Mutating a nanobody against an archaeal lipoate–protein ligase

The target was an archaeal lipoate–protein ligase, possibly a single domain of it: MKINIPSYQQGLYKSAGGLIRVFLKEKDGKIDDILFTGDFFIFPEDSLNIMAQSLKNAALDKKIIIDTLKEVYLKENVDSPGATPEDFANAVMAATSR

The starting nanobody, numbered sequentially like the target: QVQLVESGGGLVQAGGSLRLSCAASRSDFIILLMGWYRQAPGKQRELVADIFRNGNTNYADSVKGRFTIARDNAKNTAYLQMNSLKPEDTAVYYCNAFPEDSRVAELWGQGTQVTVSS

Co-folded model of the target and the binder:
């Protein structure tokens, strides 16, 4: 996926499992595009992409983001030691902070 | 009282190379992410490249294939090898570091001028 960094906001969050980095493009208070990167373990391999896709068009509301990611964790049987849906949501919200 | 000490900038002809260095003034703590941003006159600061402690890298599309970032974790030092330089790469380059310890603020260097002449 190709990202034009100057048009995306960045958020960083330190989870117990490593540093989570978010690139976020918002439009009208919603997630227009989002990418998760970082230094942590997560399985299956495609989990971060599925999580990012599940958040497209979601409101930038921490509870909504957490609930959305929890559903992905359950459905896809995601395993990410030390990094939780709450941690990823915190990284998203950090990208919205000024 | 940690400072980022930057070096390696300057004037170079198009097609040339430069190597930027960024060293933290202490090495007795962990830096999770080190990298460079750049800002040209009249433009917003943009991420150029960064590298996580485990070696994972990210590059702006405009520099991919021409720039290489590396780090020496023991010295808390990062290096940016800049090859095939273009006039469009002209900017002030700022080193950035994100420490593990939450009590230590994100670190920024003072900036290093890179000028690429045709």
């Amino acid at each position: 996926m190709k990202i034009n960094i100057p048009s995306y906001q960045q958020g960083l969050y330190k989870s117990a499992g490593g540093l989570i980095r978010v690139f976020l493009k918002e439009k009208d208070g919603k997630i227009d595009d989002i990418l998760f990167t970082g230094d942590f373990f997560i399985f299956p391999e495609d989990s971060l992409n599925i999580m990012a896709q599940s958040l497209k068009n979601a409101a930038l509301d921490k509870k909504i983001i957490i609930d959305t990611l929890k559903e992905v964790y359950l459905k896809e049987n995601v395993d990410s030691p030390g990094a939780t849906p709450e941690d990823f949501a915190n990284a998203v919200m950090a990208a919205t902070s000024r | 009282q940690v400072q980022l000490v930057e070096s390696g900038g300057g004037l170079v002809q198009a097609g040339g190379s430069l190597r930027l260095s960024c060293a933290a003034s202490r090495s007795d703590f962990i830096i999770l992410l080190m990298g460079w941003y750049r800002q040209a006159p009249g433009k917003q600061r943009e991420l150029v490249a960064d590298i996580f402690r485990n070696g994972n890298t990210n590059y702006a599309d405009s520099v991919k294939g021409r720039f290489t970032i590396a780090r020496d974790n023991a010295k808390n030092t990062a290096y940016l090898q800049m090859n095939s330089l273009k006039p469009e790469d002209t900017a002030v380059y700022y080193c950035n570091a994100f420490p593990e310890d939450s009590r230590v603020a994100e670190l920024w260097g003072q900036g290093t001028q890179v000028t690429v002449s045709s």

Every structure here, and every gain, loss or lack of change, was computed rather than measured.

Step 1 made F98L in the nanobody's CDR3, and predicted affinity rose sharply. The phenylalanine had rested against target residues L12, K14 and L19, while leucine kept only K14 and L19. The lost contact does not explain the gain, though a smaller, more flexible hydrophobic group may have fitted these strand residues better. This variant became the parent sequence.

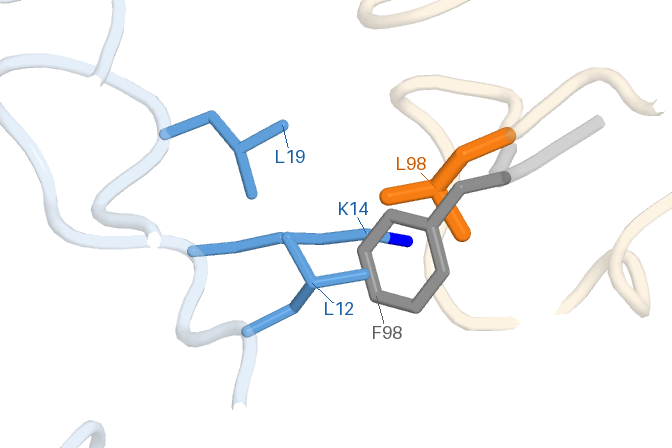
F98L beside target L12, K14 and L19, with the old side chain gray, the new one orange and target residues blue. The close-ups each come from a single predicted structure, whose polar contacts are dashed; only those that persist from model to model count as bonds in the text.

Step 2, D50L+E100Y, was expected to reduce affinity greatly. D50 in CDR2 had formed a salt bridge with target R21, and the backbone of E100 in CDR3 had hydrogen-bonded to target K14. The variant could not be placed reliably. Leucine cannot balance an arginine's charge, a plausible cost, but the tyrosine may have contributed too.

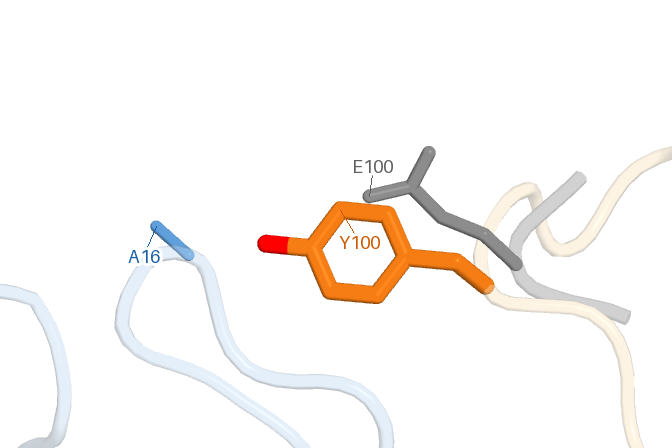
E100Y near target A16, with the variant laid onto the parent's pose.

In step 3, the CDR2 mutation N58D was predicted to be neutral. Asparagine had touched target F23, whereas aspartate made a salt bridge with R21 and lay against T37, hydrogen-bonding to it. These attractive contacts may only have offset the one given up and the cost of shielding a charge from water. The parent sequence stayed unchanged.

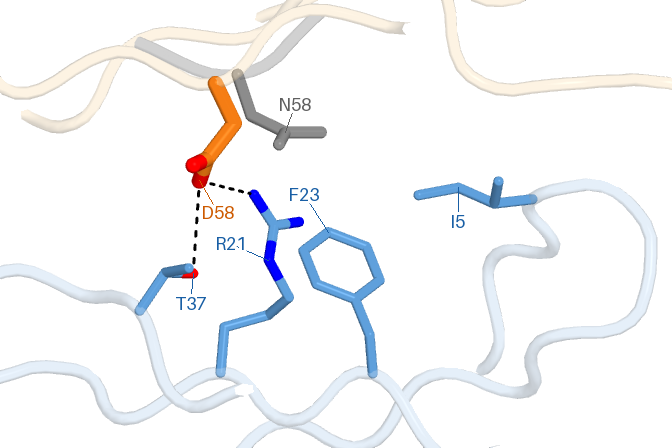
N58D with target I5, R21, F23 and T37.

Step 4 combined L33Y+D50G and badly underperformed in silico. L33 in CDR1 had leaned on target L19, and no dependable arrangement emerged with the bulkier tyrosine there and glycine at 50. As in step 2, the acid facing R21 was gone, which suggested that it mattered, although D50 was never changed alone.

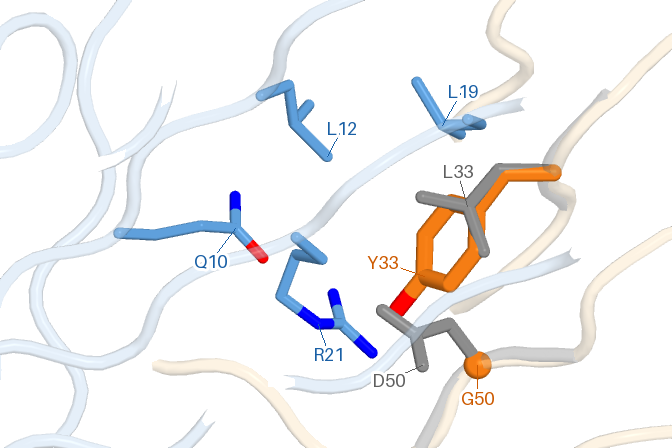
L33Y+D50G laid onto the parent's pose, with target Q10, L12, L19 and R21.

R53H, in step 5, was predicted to be strongly deleterious. This CDR2 arginine had only grazed target D39, yet with histidine the position of the nanobody became uncertain. So faint a contact does not account for so large an effect.

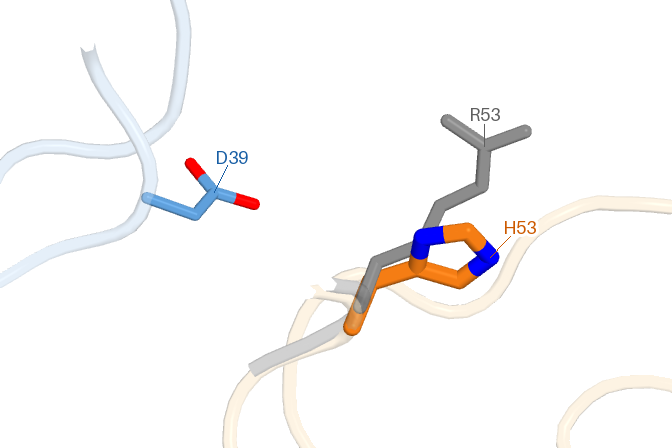
R53H near target D39.

With L32F+S102F in step 6, predicted affinity fell steeply. L32 in CDR1 had nestled against target K14 and L19, while S102 in CDR3 had just brushed K14. No trustworthy complex resulted. Adding two aromatic rings near the same lysine may have crowded it, but neither mutation could be blamed individually.

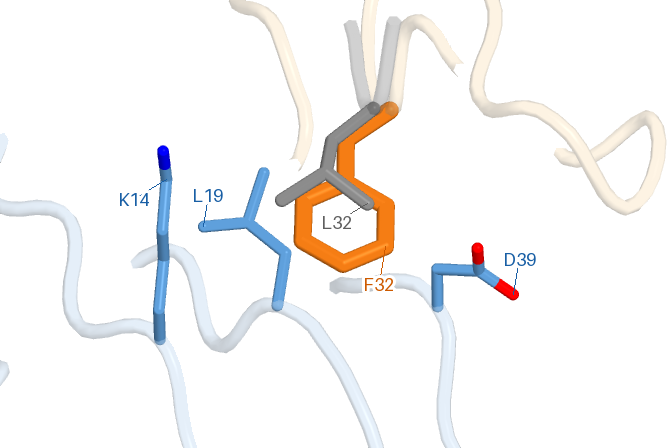
L32F with target K14, L19 and D39.

Step 7 tried F52T in CDR2, which was expected to reduce affinity substantially. The phenylalanine ring had covered target L19, R21, G38 and D39. Threonine reached only D39, to which it hydrogen-bonded, and the nanobody's N56 and R53 backbone bonded to D39 as well. Meanwhile, nanobody L33 lost target L19, L47 lost F23, and Y37 lost its hydrogen bond to Q10. The new polar contacts apparently could not replace a broad, flat ring that helped seat the rest of the interface.

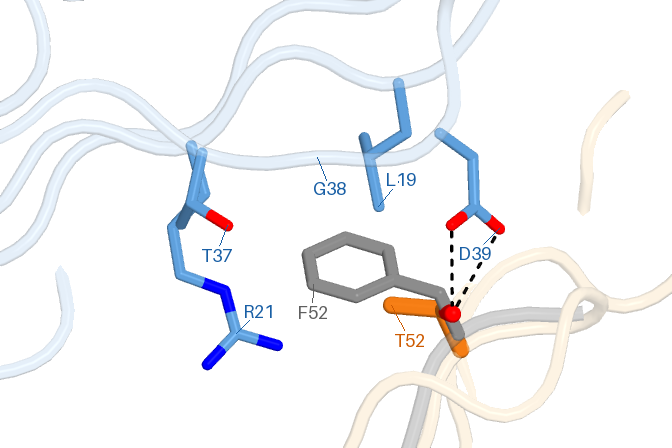
F52T with target L19, R21, T37, G38 and D39.

Step 8 paired R53N+P99I and fell far short of the parent sequence in silico. Besides R53's light touch on target D39, the contact at stake was a backbone hydrogen bond from P99 in CDR3 to target K14. The modelled complex was too uncertain to show what replaced them or which mutation was responsible.

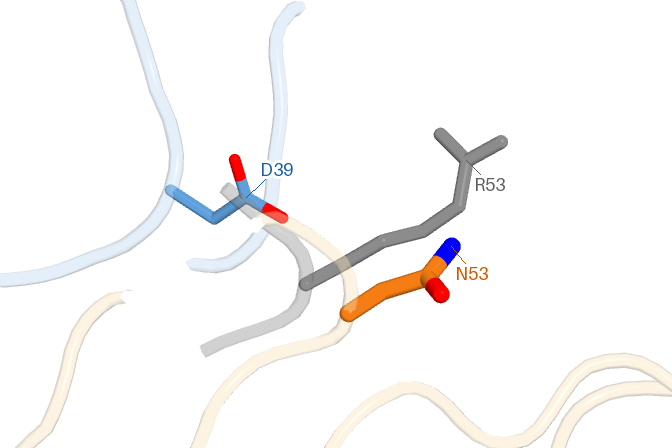
R53N near target D39.

For step 9, F52G+S102W, the prediction was a large loss of affinity. Glycine removed the ring that had spanned target L19, R21, G38 and D39, and tryptophan added bulk where serine had skimmed K14. No convincing binding mode was found. This agreed with F52T, though the tryptophan's share remained unknown.

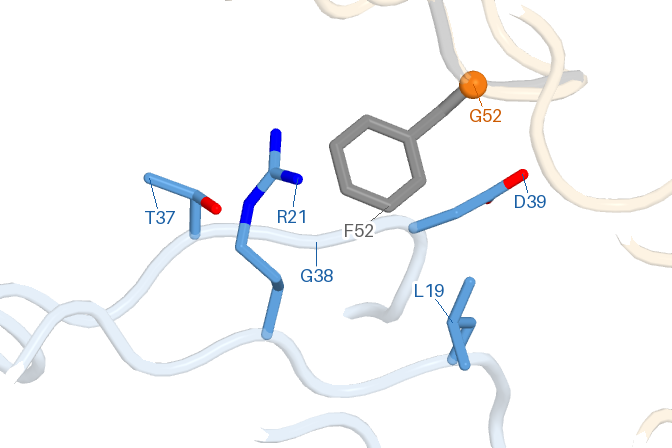
F52G laid onto the parent's pose, with target L19, R21, T37, G38 and D39.

Step 10, L32V+F52Y, was predicted to be highly deleterious. Both mutations were chemically modest: valine shortened the side chain against target K14 and L19, and tyrosine added a hydroxyl to the ring over L19, R21, G38 and D39. Still, the placement became unreliable, perhaps because this patch demanded a close match in shape at one or both positions.

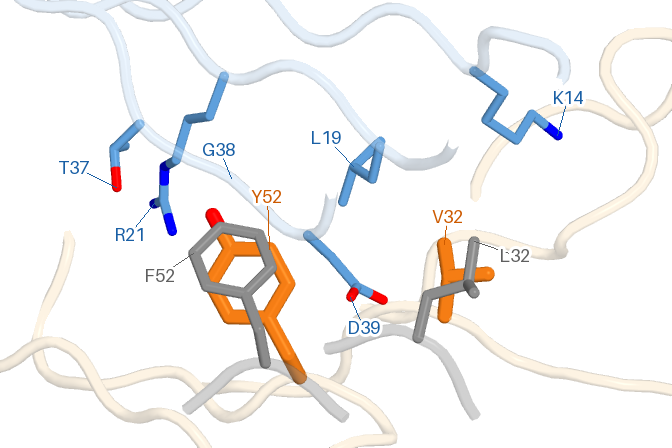
L32V+F52Y with target K14, L19, R21, T37, G38 and D39.

In step 11, E100P sent predicted affinity far down. E100 had hydrogen-bonded to target K14 through its backbone, and the proline variant had no well-defined pose. Proline lacks a backbone NH and restricts the chain's angles, so it may have disturbed this stretch of CDR3, in addition to removing an acid near the lysine.

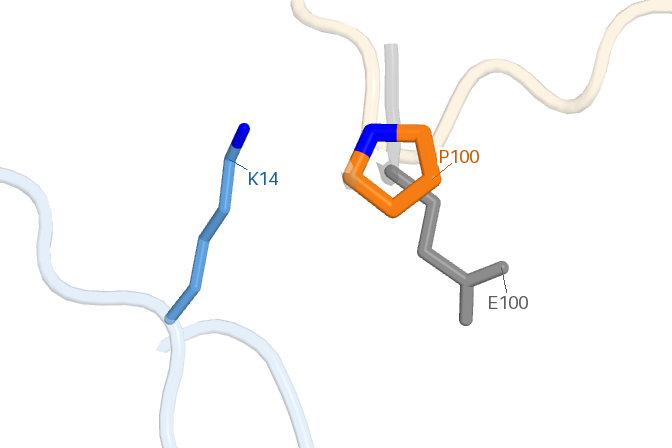
E100P laid onto the parent's pose, with target K14.

Step 12 introduced N54G in CDR2 and outperformed the parent sequence in silico. Asparagine had pressed against target D39 and hydrogen-bonded to it through both side chain and backbone. Glycine kept only the backbone bond. Since it tolerates angles that strain other residues, it may have let the loop make that bond more comfortably. N54G joined F98L in the parent sequence.

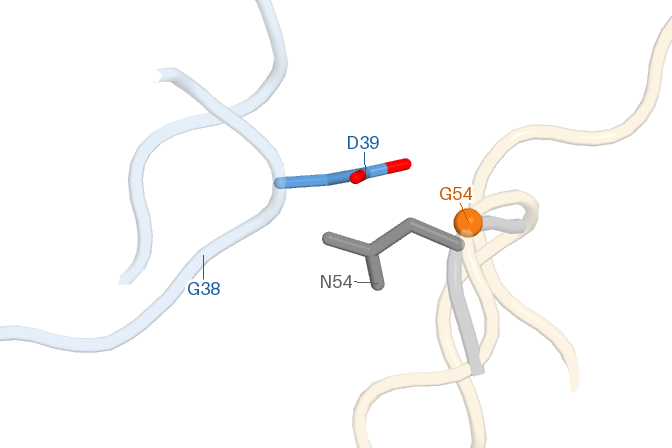
N54G with target G38 and D39.

L32G+N58D, in step 13, was expected to enhance affinity. Position 32 went from resting on target K14 and L19 to hardly reaching L19. Position 58 traded F23 for contacts with M1 and T37 and a salt bridge to R21. The whole nanobody also shifted. Its L33 moved from target L19 to R21, and its L98 left K14. In the framework, Y37 exchanged its hydrogen bond to target Q10 for contact with I5, and Q44 gained a hydrogen bond to S7.

N58D alone had been neutral in an earlier parent, and L32G was not tested separately. Glycine may have made room for a pose that suited the aspartate, but the credit belonged to the pair. Both were carried forward.

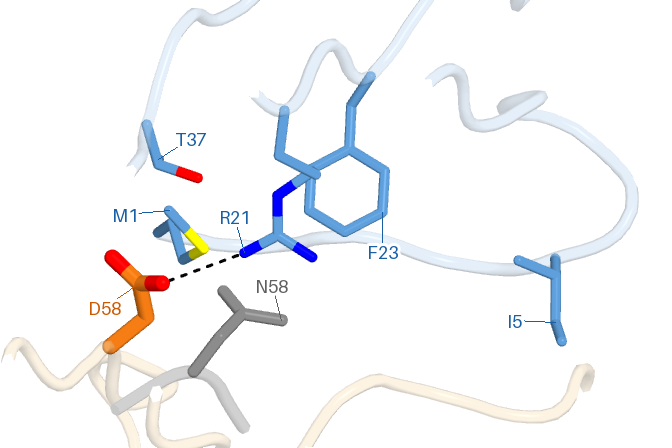
N58D with target M1, I5, R21, F23 and T37.

Step 14, R53S+V104F, left predicted affinity about level. Serine lightly touched target L19 where arginine had grazed D39. V104 in CDR3 had no lasting contact, while phenylalanine there hydrogen-bonded to target R98 through its backbone. Nanobody N56, N96 and E100 also gained contacts with target D39, Q10 and L19, respectively. The pair was not kept, but it showed that arginine at 53 was dispensable in this setting.

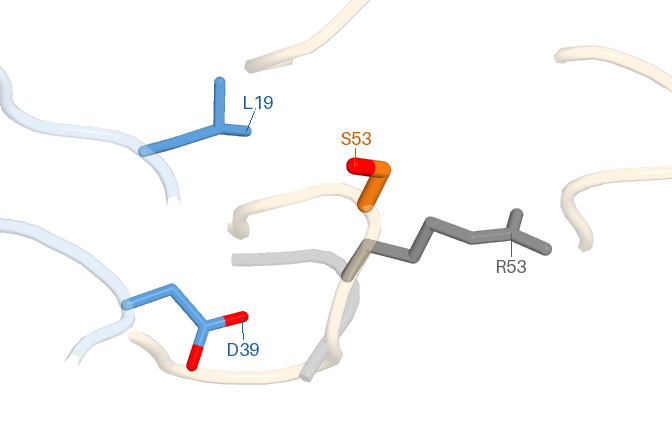
R53S with target L19 and D39.

Step 15 made G32A, and predicted affinity dropped markedly. Alanine, like glycine, only brushed target L19, but contacts vanished elsewhere: nanobody L33 with target R21, L98 with Q10, and the backbone hydrogen bond from Y59 to M1. Leucine had been workable here in the earlier pose, so size alone was no explanation. More likely, the shifted pose depended on glycine's flexibility or the clearance it provided.

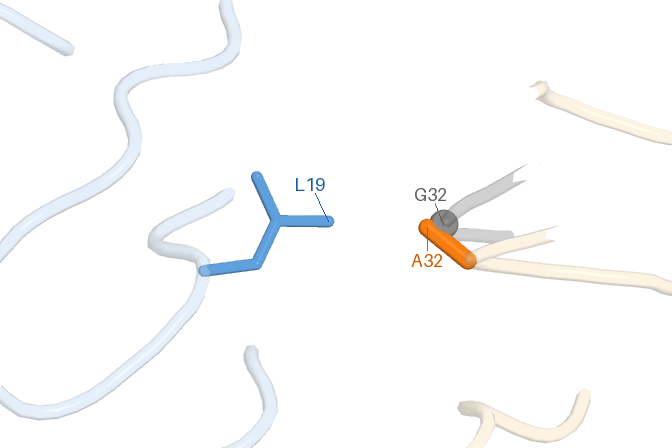
G32A beside target L19.

In step 16, G32D+N56L underperformed by a wide margin in silico. Aspartate put a charge near the hydrophobic target L19, and leucine could not reproduce the hydrogen bond from N56 in CDR2 to the backbone of target G38. Either could have been costly, and the complex was too poorly defined to tell.

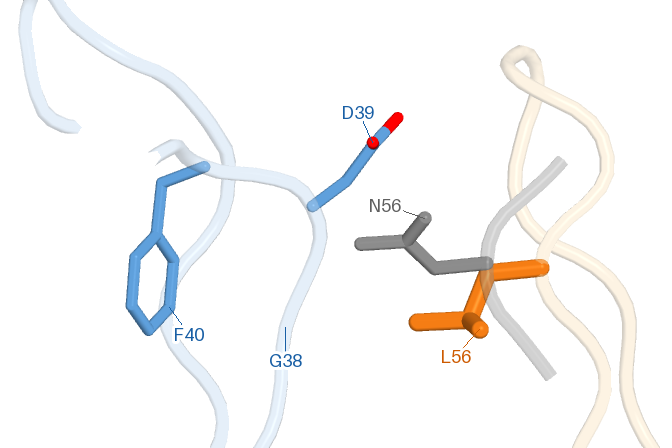
N56L with target G38, D39 and F40.

Step 17 tested P99D, which was predicted to make little difference. Proline and aspartate both made only glancing contact with target L12. Nanobody D101 gained a salt bridge to target K14 and Q44 a hydrogen bond to N4, while Y37 lost I5. These changes may have cancelled out, and the mutation was not adopted.

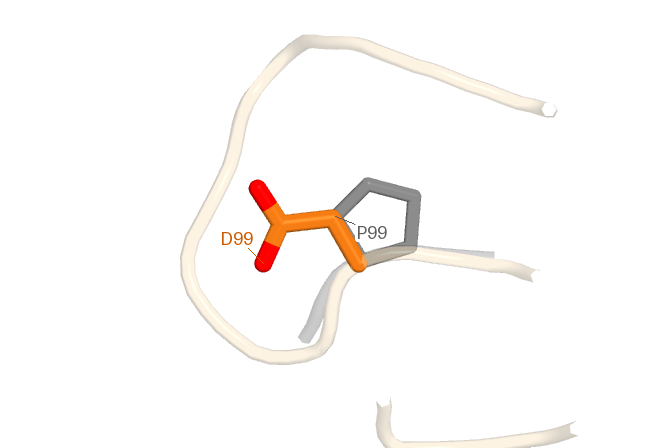
P99D, with no target residue close enough to be drawn.

The best design was therefore the one from step 13, L32G+N54G+N58D+F98L. It far outperformed the starting nanobody in silico and had a confidently modelled interface.

Its sequence was: QVQLVESGGGLVQAGGSLRLSCAASRSDFIIGLMGWYRQAPGKQRELVADIFRGGNTDYADSVKGRFTIARDNAKNTAYLQMNSLKPEDTAVYYCNALPEDSRVAELWGQGTQVTVSS

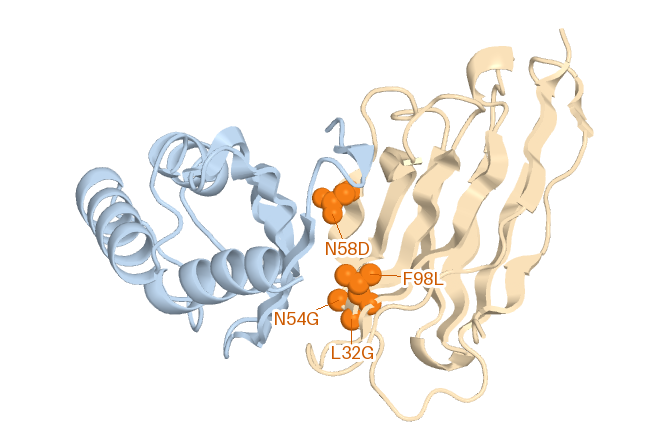
The whole final complex, with the target pale blue, the nanobody pale orange and side chains that differ from the start as orange spheres.

For this target, the predictions favored a binder organized around target R21. Acids at nanobody positions 50 and 58 paired with its charge, L33 lay against it, and F52 spread from it across L19, T37, G38 and D39. Nearby, glycine at 54 offered a backbone hydrogen bond to D39, and N56 bonded to the backbone of G38. In CDR3, leucine was preferred to phenylalanine at 98, where it ended up against target Q10 and L12, and E100 paired with K14.

The target's N-terminal stretch supplied the other part of the modelled interface. Nanobody R45, L47, Y59 and D61 made backbone hydrogen bonds with target I5, I3 and M1, while Y37, W108 and L47 gave hydrophobic cover to I5 and F23. These positions were never mutated, so their preferences remained untested.

The predictions argued against threonine at 52, histidine at 53, proline at 100 and, in the shifted pose, even alanine in place of glycine at 32. Paired mutations gave less direct warnings against removing D50 or N56 and adding aromatic bulk at 102. Extra hydrogen bonds and salt bridges were no guarantee of higher predicted affinity, and every design that advanced had made a side chain smaller.